A binder for this site on a response regulator from Hyphomicrobiales had to satisfy a chemically mixed surface. Hydrophobic helix side chains lay beside an arginine, and an adjoining loop offered a tyrosine, a proline and backbone groups able to form hydrogen bonds. The binder was an antibody Fv. All structures and binding effects described here were predicted by computation, not measured in a laboratory.

Target sequence: MGSDIVVLVVEDDVFQRLLAVDLVEAAGFTALEAKSGDEALKVLENRADISILFTDVRMPGDTNGLQLARFVSERYPCVQIIIVSGDTSPTDTSMPLGSAFFAKPYRDEQITRTLNRFATLH

Starting design: VH: QVQLQQSGAELVKPGASVKLSCTPSGFTVTKSALQWVKQRPEQGLEWIGRIVASKGDIKYDPKFQGKATITADTSSNTAYLQLSSLTSEDTAVYYCASEGVSPPALIAFDYWGQGTTVTVSS VL: DIEMTQSPSSLGVSVGEKVTMSCKSSQNLLEKILNKNALAWYQQKPGQSPKLLIYWASTRESGVPDRFTGTGSGTDFTLTISSVKAEDLAVYYCQQDLKYPYTFGAGTKLELK

A model of the two together, with the target as the first chain:
């Protein structure tokens, strides 16, 4: 592979995080992990090469996944964003421009297709 | 060797349009938020706007809406600033600048082009 | 829009002197998620493009001499040059990048006496 796409997976549940990591790696990309929004912010501060944020909305801590996504869209404008949520209610018209949203349980093909589409933008 | 190469000086008549270019080397136009900044002779800096080419996201200072059009062409790795309905007040040096190219990312305008002088004279 | 006010507009100095210049914003520049102030300082020498000196109010960009120090928080910020060199003669601009539109101060021109 010529390019090294790096995906930051943000998910507090260890099993769901491992499944998401496996999905990212199966798509041929590098996965980094964070178990909270606060941990994700620290990873983002230390890595300039993150291309995609793959985050759950509901997480413990001061920064939930939607707050994280909004911040990343503003401060890391070239990072593409995938948001997943267990809440099936329409959540918010303030989703960042160009972000993708999927309700849990999501199908692997939905995420893989989106990962590949976002990878072509880099 | 990160650089932003800008197009050459322009001498134009009032009422005309001009299109300025900015070509990064050492990174692609999709990897940065490319900014445009105006500087009139012996005056300060004015932010015109910026483009996130990977998302098609363009922001302008309201003062420049209708005057400036920012675009990018990913196939030529080039961002553009078009200025329309030129007047003597548009006589200035126009800079492109990057945000988020080098660590720490996404913090300020870290690389600047050499500037393009636009002179509007009758 | 966030207004950025720099003072003084110009400063006459001798080589070796300590110089302090002020930048004030009309709104608090603290970005609460990062707990950092969204304030940058640029140097522009005659005939040259601006050059980033300091970001997040106090962090020196790579390659910037340690005689340049940024301090301050909230709405009040200061750039200090501990011992001015001839090569430091330039216009210094502050800029906020907290909210669009991004805005610059009018600049402080550093000149030899």
């Amino acid at each position: 592979m010529g390019s090294d796409i790096v995906v930051l997976v943000v998910e507090d549940d260890v099993f769901q995080r491992l499944l998401a990591v496996d999905l990212v790696e199966a798509a041929g990309f590098t996965a980094l992990e964070a178990k909270s929004g606060d941990e994700a912010l620290k990873v983002l501060e230390n890595r300039a090469d993150i291309s995609i944020l793959f985050t759950d909305v509901r997480m413990p801590g001061d920064t939930n996944g939607l707050q994280l996504a909004r911040f990343v869209s503003e401060r890391y404008p070239c990072v593409q964003i995938i948001i997943v949520s267990g809440d099936t209610s329409p959540t918010d018209t303030s989703m960042p421009l160009g972000s993708a949203f999927f309700a849990k349980p999501y199908r692997d093909e939905q995420i893989t297709r989106t990962l590949n589409r976002f990878a072509t933008l880099h | 060797q990160v650089q932003l190469q800008q197009s050459g000086a322009e001498l134009v008549k009032p009422g005309a349009s001009v299109k300025l270019s900015c070509t990064p080397s050492g990174f692609t136009v999709t990897k940065s938020a490319l900014q445009w900044v105006k500087q009139r002779p012996e005056q300060g800096l004015e932010w015109i706007g910026r483009i996130v080419a990977s998302k098609g996201d363009i922001k302008y200072d309201p003062k420049f809406q209708g005057k400036a059009t920012i675009t990018a062409d990913t196939s030529s790795n080039t961002a553009y600033l078009q200025l329309s309905s030129l007047t003597s007040e548009d006589t200035a040096v126009y800079y492109c600048a990057s945000e988020g190219v080098s660590p720490p990312a996404l913090i300020a305008f870290d690389y600047w082009g050499q500037g393009t002088t636009v002179t509007v004279s009758s | 829009d966030i207004e950025m006010t720099q003072s003084p507009s110009s400063l006459g100095v001798s080589v070796g002197e300590k110089v302090t210049m002020s930048c004030k914003s009309s709104q608090n520049l603290l970005e609460k998620i990062l707990n950092k102030n969204a304030l940058a300082w640029y140097q522009q020498k005659p005939g040259q493009s601006p050059k980033l000196l300091i970001y997040w109010a106090s962090t020196r960009e790579s390659g910037v001499p340690d005689r340049f120090t940024g301090t301050g928080s909230g709405t009040d910020f200061t750039l200090t040059i501990s011992s001015v060199k001839a090569e430091d003669l330039a216009v210094y601009y502050c800029q906020q990048d907290l909210k669009y539109p991004y805005t610059f101060g009018a600049g402080t021109k550093l000149e030899l006496k």

Numbering is sequential along each chain. Binder residues carry VH or VL, and unlabelled residues belong to the target.

At the start, VH Lys55 hydrogen-bonded to the target's loop backbone, while VL Glu31, VL Ile33 and VL Leu34 in CDR-L1 gathered around Phe71. VH Leu106 and VL Asp97 both met Arg75. A script made each variant from the working design, meaning the best one so far.

The first variant changed VH Ser32 to Gln and VH Val52 to Phe. The serine had grazed Cys78, and the valine had rested on Pro77. The edits were predicted to make the Fv bind much worse. No reliable pose emerged, possibly because two larger side chains crowded the target's loop.

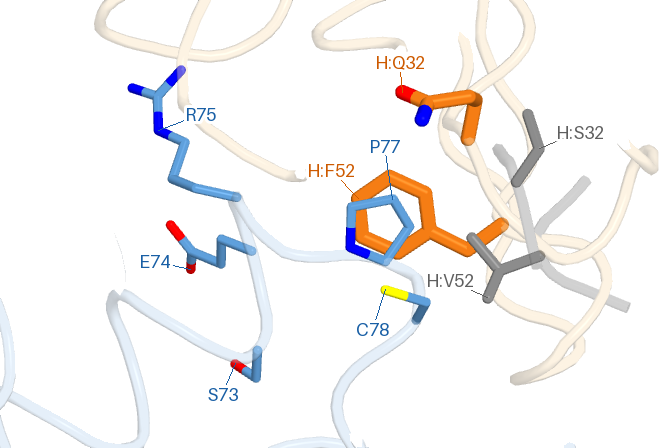
VH Val52 to Phe and VH Ser32 to Gln near Pro77 and Cys78, with old side chains gray, new ones orange and target residues blue. Throughout, dashed lines are the polar contacts of just the one model drawn; the text follows the consensus of the predictions, so the two can differ.

The next variant changed VH Ala105 to Asp and VL Lys36 to Ser. The alanine, in CDR-H3, had no steady contact, and the lysine had brushed Glu45. The computed change in binding was a large decrease. The complex could not be modelled with confidence. Adding an acid and removing a base near Glu45 may have caused repulsion.

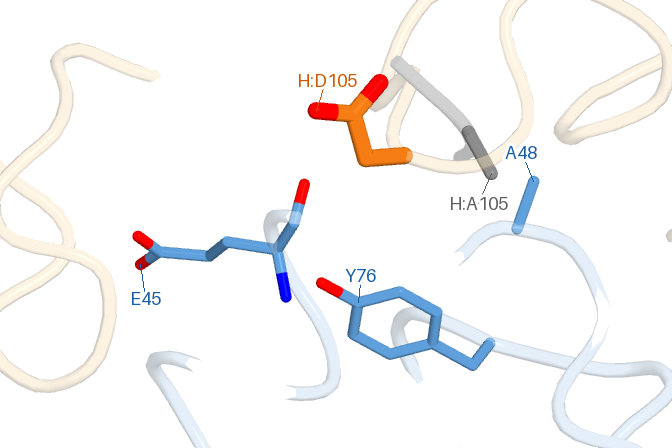
VH Ala105 to Asp, with target Glu45, Ala48 and Tyr76.

VH Ser54 to Asp came with VL Leu34 to Phe. The serine had lightly touched Cys78, Gln80 and Leu121, while the leucine had leaned on Phe71. The predicted effect on binding was strongly detrimental. Without a dependable pose, no contacts were available to explain the loss.

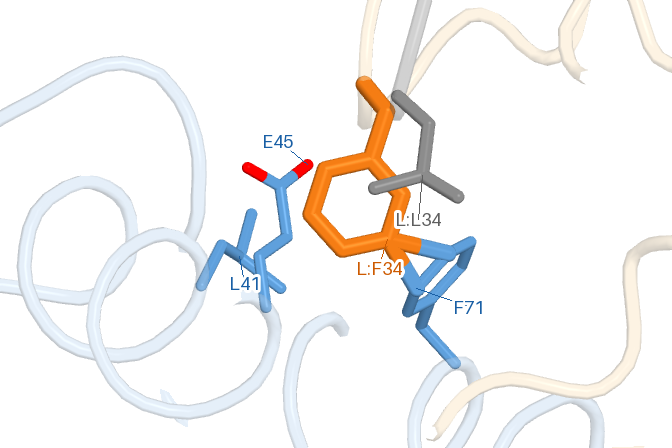
VL Leu34 to Phe, with target Leu41, Glu45 and Phe71.

Another variant paired VH Ala105 to Pro with VL Asp97 to Asn. The alanine had lacked a steady partner, whereas the aspartate had held Arg75 by a salt bridge and a backbone hydrogen bond. The pair improved predicted binding, and both edits entered the working design. The proline settled against Glu45, Arg47, Ala48 and Tyr76, and the asparagine kept the backbone bond without the salt bridge. VL Lys36 gained a salt bridge to Glu45, and VL Leu98 a backbone hydrogen bond to Arg75. Proline may have stiffened CDR-H3 in a shape that suited the target, though neither edit was tested alone.

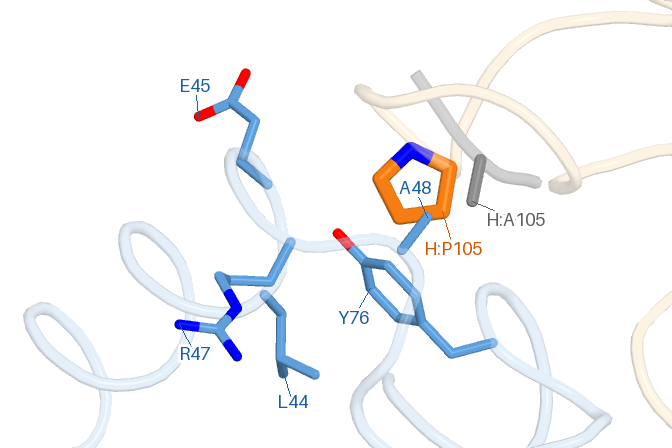
VH Ala105 to Pro, with target Glu45, Arg47, Ala48 and Tyr76.

Next came VH Ser32 to Tyr, VH Lys55 to Tyr, VH Ser102 to Asn and VL Leu98 to Tyr. The serines had skimmed Cys78 and Ala48, respectively. The lysine had bonded to the backbone of Pro77 and Val79, and the leucine had made its backbone bond to Arg75. In this mutant, predicted binding was greatly diminished, with no trustworthy pose. Losing the lysine's hydrogen bonds and fitting in three aromatic rings were both plausible costs.

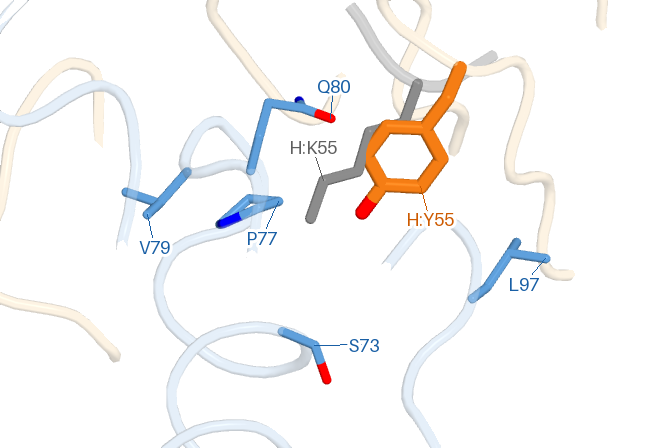
VH Lys55 to Tyr, with target Pro77, Val79 and Gln80.

VH Thr30 to Ala, VH Pro105 to Arg, VL Leu34 to Tyr and VL Leu98 to Ile were made together. The threonine had just reached Cys78, Leu121 and His122, and the proline had covered the patch around Ala48. The leucines had met Phe71 and Arg75, respectively. Relative to the working design, predicted affinity was lowered. The tyrosine packed broadly and hydrogen-bonded to Tyr76 and the Leu41 backbone, and VH Ser54 gained a bond to Gln80. However, the arginine found no steady partner and the isoleucine lacked the backbone bond, losses that perhaps outweighed the gains.

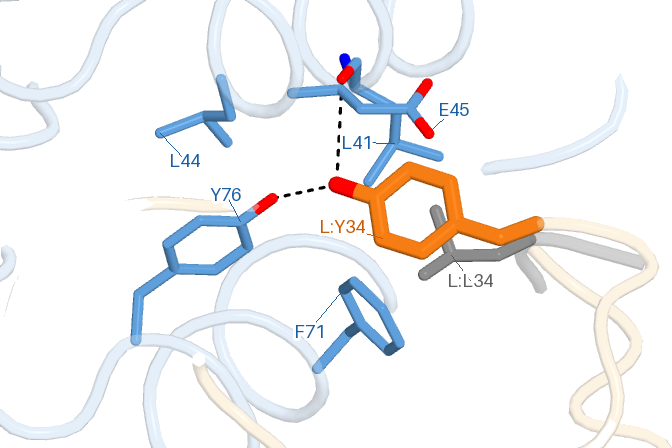
VL Leu34 to Tyr, with target Leu41, Glu45, Phe71 and Tyr76.

The following variant combined VH Lys31 to Leu, VH Ser32 to Val, VH Lys55 to Ile and VH Pro105 to Arg. In that order, the old residues had touched His122, Cys78 (faintly), the loop backbone and the Ala48 patch. These edits were predicted to make the Fv bind far worse, and its placement became uncertain. One likely cost was that isoleucine's side chain could not donate the hydrogen bonds that VH Lys55 had made.

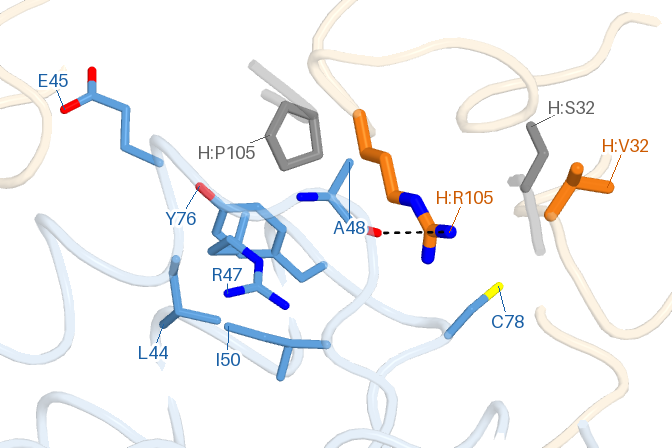
VH Pro105 to Arg and VH Ser32 to Val, with target Ala48, Tyr76 and Cys78.

VL Glu31 to Asp and VL Leu34 to Glu altered two residues that had lain against Phe71. Computed binding showed a large decrease, and no convincing pose was found. Shortening one side chain and charging the other probably left the phenyl ring with less nonpolar cover.

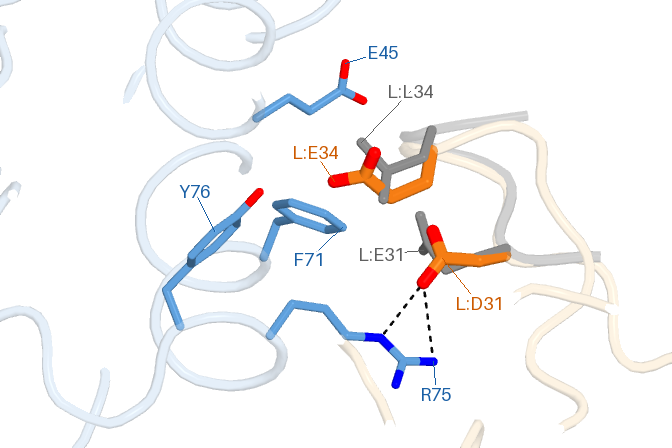
VL Leu34 to Glu and VL Glu31 to Asp, with target Glu45, Phe71 and Arg75.

Then came VH Ala33 to Gly, VH Pro105 to Lys, VH Leu106 to Val and VL Glu31 to Asp. The alanine had grazed Pro77 and Cys78, and the proline had sat on the Ala48 patch. The leucine had spanned Phe71, Arg75 and Tyr76, and the glutamate had met Phe71. The effect on modelled binding was severely detrimental. The aspartate formed a salt bridge with Arg75, but the other new residues made only glancing contacts. VH Val52 also lost its packing with Cys78, as did VH Lys55 with Gln80. The new charge pair apparently could not repay so much loosening.

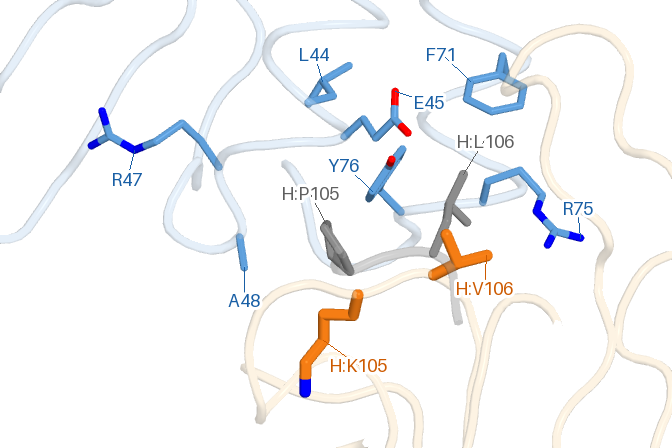
VH Pro105 to Lys and VH Leu106 to Val, with target Ala48, Phe71, Arg75 and Tyr76.

Another variant carried VH Val101 to Asp, VH Leu106 to Gly, VL Ile33 to Phe and VL Ala38 to Leu. The valine had brushed Ala48, and the leucine had lain across Phe71, Arg75 and Tyr76. The isoleucine had contacted Leu41 and Phe71, while the alanine had no steady partner. The set improved predicted binding, and all four edits were carried forward.

VL Phe33 kept the isoleucine's partners and added Thr63, and VL Leu38 packed against Arg75. Neither new VH residue held a steady contact. VH Pro105 gained Arg75 while giving up packing with Arg47 and Ala48, and VH Val52 lost its packing with Cys78. The broader ring and longer side chain may have let VL cover more of the target, with glycine making room, but no single edit could be credited.

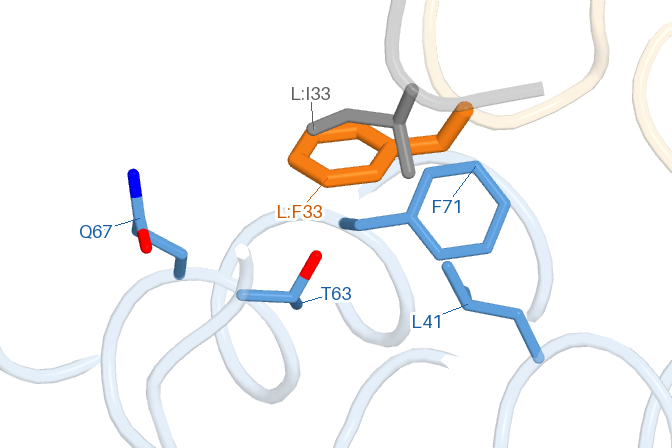
VL Ile33 to Phe, with target Leu41, Thr63, Gln67 and Phe71.

VH Ser32 to Thr, VH Ser54 to Pro, VH Pro105 to Thr and VL Tyr102 to His followed. Both serines had skimmed the area around Cys78, the proline had pressed on Arg75 and Tyr76, and the tyrosine had just reached Arg75. The mutant's predicted binding was sharply diminished, and no credible pose remained. Adding a proline to CDR-H2 and removing one from CDR-H3 may have reshaped both loops.

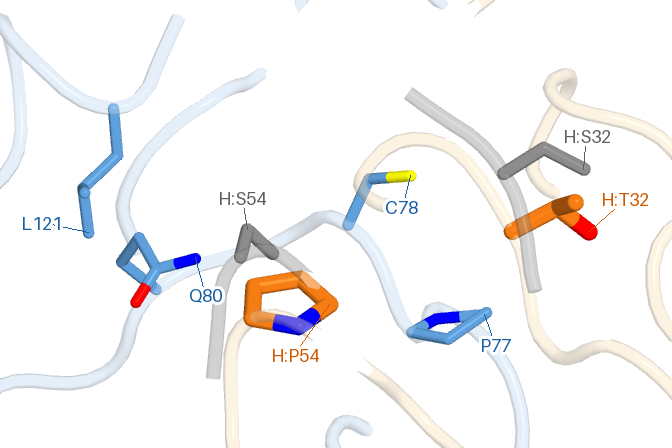
VH Ser54 to Pro and VH Ser32 to Thr, with target Pro77, Cys78, Gln80 and Leu121.

VH Asp57 to Ser was paired with VL Leu38 to Phe. The aspartate had rested on the target's Leu97, and the leucine on Arg75. Against the working design, expected affinity was greatly lowered. The serine had no steady contact, while the phenylalanine still met Arg75. That arginine gained a salt bridge with VL Glu31 but lost its backbone bond with VL Asn97. The ring may have displaced it, or the lost Leu97 contact may have mattered.

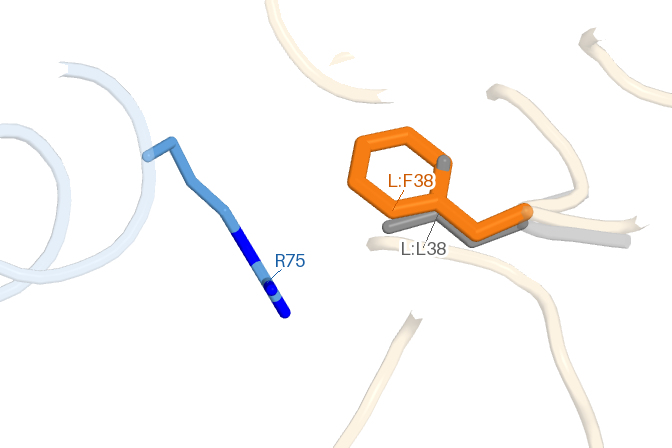
VL Leu38 to Phe, with target Arg75.

The next variant changed VL Phe33 to Met and VL Leu34 to Glu. Both old residues had touched Phe71, with the phenylalanine also reaching Leu41 and Thr63. The edits were predicted to make the Fv bind much worse, leaving no reliable pose. Both variants with VL Glu34 had now fared badly, suggesting that a carboxylate suited this nonpolar patch poorly.

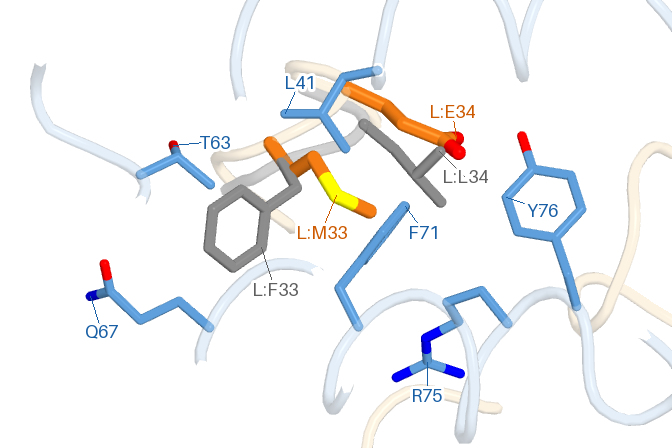
VL Phe33 to Met and VL Leu34 to Glu, overlaid on the working design's pose, with target Leu41, Thr63 and Phe71.

VL Glu31 to Leu and VL Leu34 to Met came with VL Leu38 to Arg and VL Leu98 to Arg. The first two positions had contacted Phe71, and the other two Arg75. The computed change in binding was a steep decrease. The Fv could not be placed confidently, perhaps because the new arginines repelled Arg75.

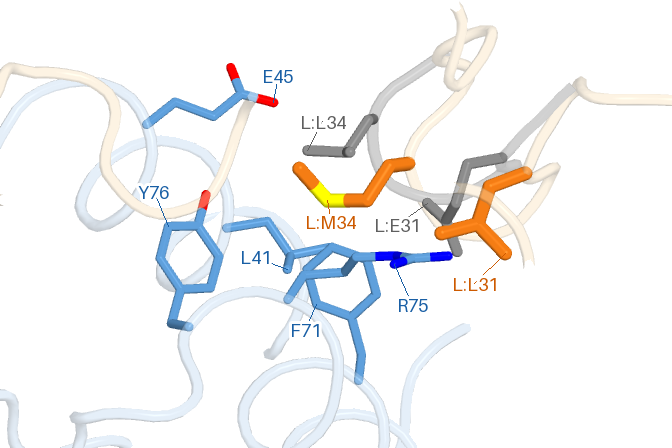
VL Leu34 to Met and VL Glu31 to Leu, with target Leu41, Phe71 and Arg75.

VH Lys55 to Asn was combined with VL Leu98 to Asp. The lysine had bonded to the Pro77 and Val79 backbone and lain against Gln80, and the leucine had made a backbone bond to Arg75. The predicted effect on binding was strongly detrimental. The aspartate kept that bond and added a salt bridge to Arg75, but the asparagine only grazed Pro77, and the pose shifted. Asparagine was probably too short to anchor the loop.

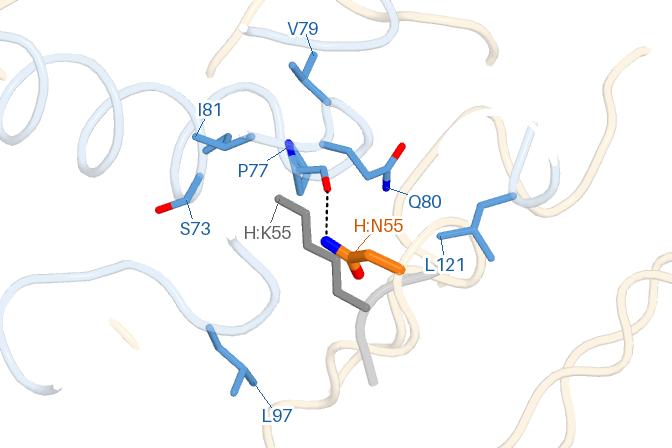
VH Lys55 to Asn, with target Pro77, Val79 and Gln80.

The best design overall carried VH Val101 to Asp, VH Ala105 to Pro, VH Leu106 to Gly, VL Ile33 to Phe, VL Ala38 to Leu and VL Asp97 to Asn. It was predicted to bind far better than the start, and its interface was modelled with moderate confidence.

Final design: VH: QVQLQQSGAELVKPGASVKLSCTPSGFTVTKSALQWVKQRPEQGLEWIGRIVASKGDIKYDPKFQGKATITADTSSNTAYLQLSSLTSEDTAVYYCASEGDSPPPGIAFDYWGQGTTVTVSS VL: DIEMTQSPSSLGVSVGEKVTMSCKSSQNLLEKFLNKNLLAWYQQKPGQSPKLLIYWASTRESGVPDRFTGTGSGTDFTLTISSVKAEDLAVYYCQQNLKYPYTFGAGTKLELK

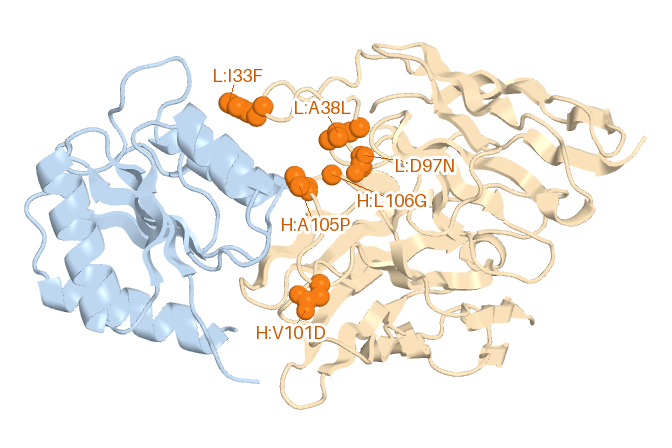
The whole final complex, with the target pale blue, the binder pale orange and side chains that differ from the start as orange spheres.

Because edits always came in groups, preferences at single positions remained inferences. On the helical face, the predictions favored nonpolar cover: an aromatic VL Phe33 over Leu41, Thr63 and Phe71, with VL Leu34 and the full length of VL Glu31 beside Phe71. Around Arg75, they favored packing by VL Leu38 and a rigid VH Pro105, plus backbone hydrogen bonds involving VL Asn97 and VL Leu98. Along the target's loops, they favored the long hydrogen-bond donor VH Lys55, a compact VH Val52 on Pro77 and VH Asp57 against Leu97.

The predictions disfavored variants that enlarged VH Ser32, replaced VH Lys55, VH Pro105 or VL Leu34, or put arginines beside Arg75. New salt bridges to Arg75 never made up for packing or backbone hydrogen bonds lost in the same variant.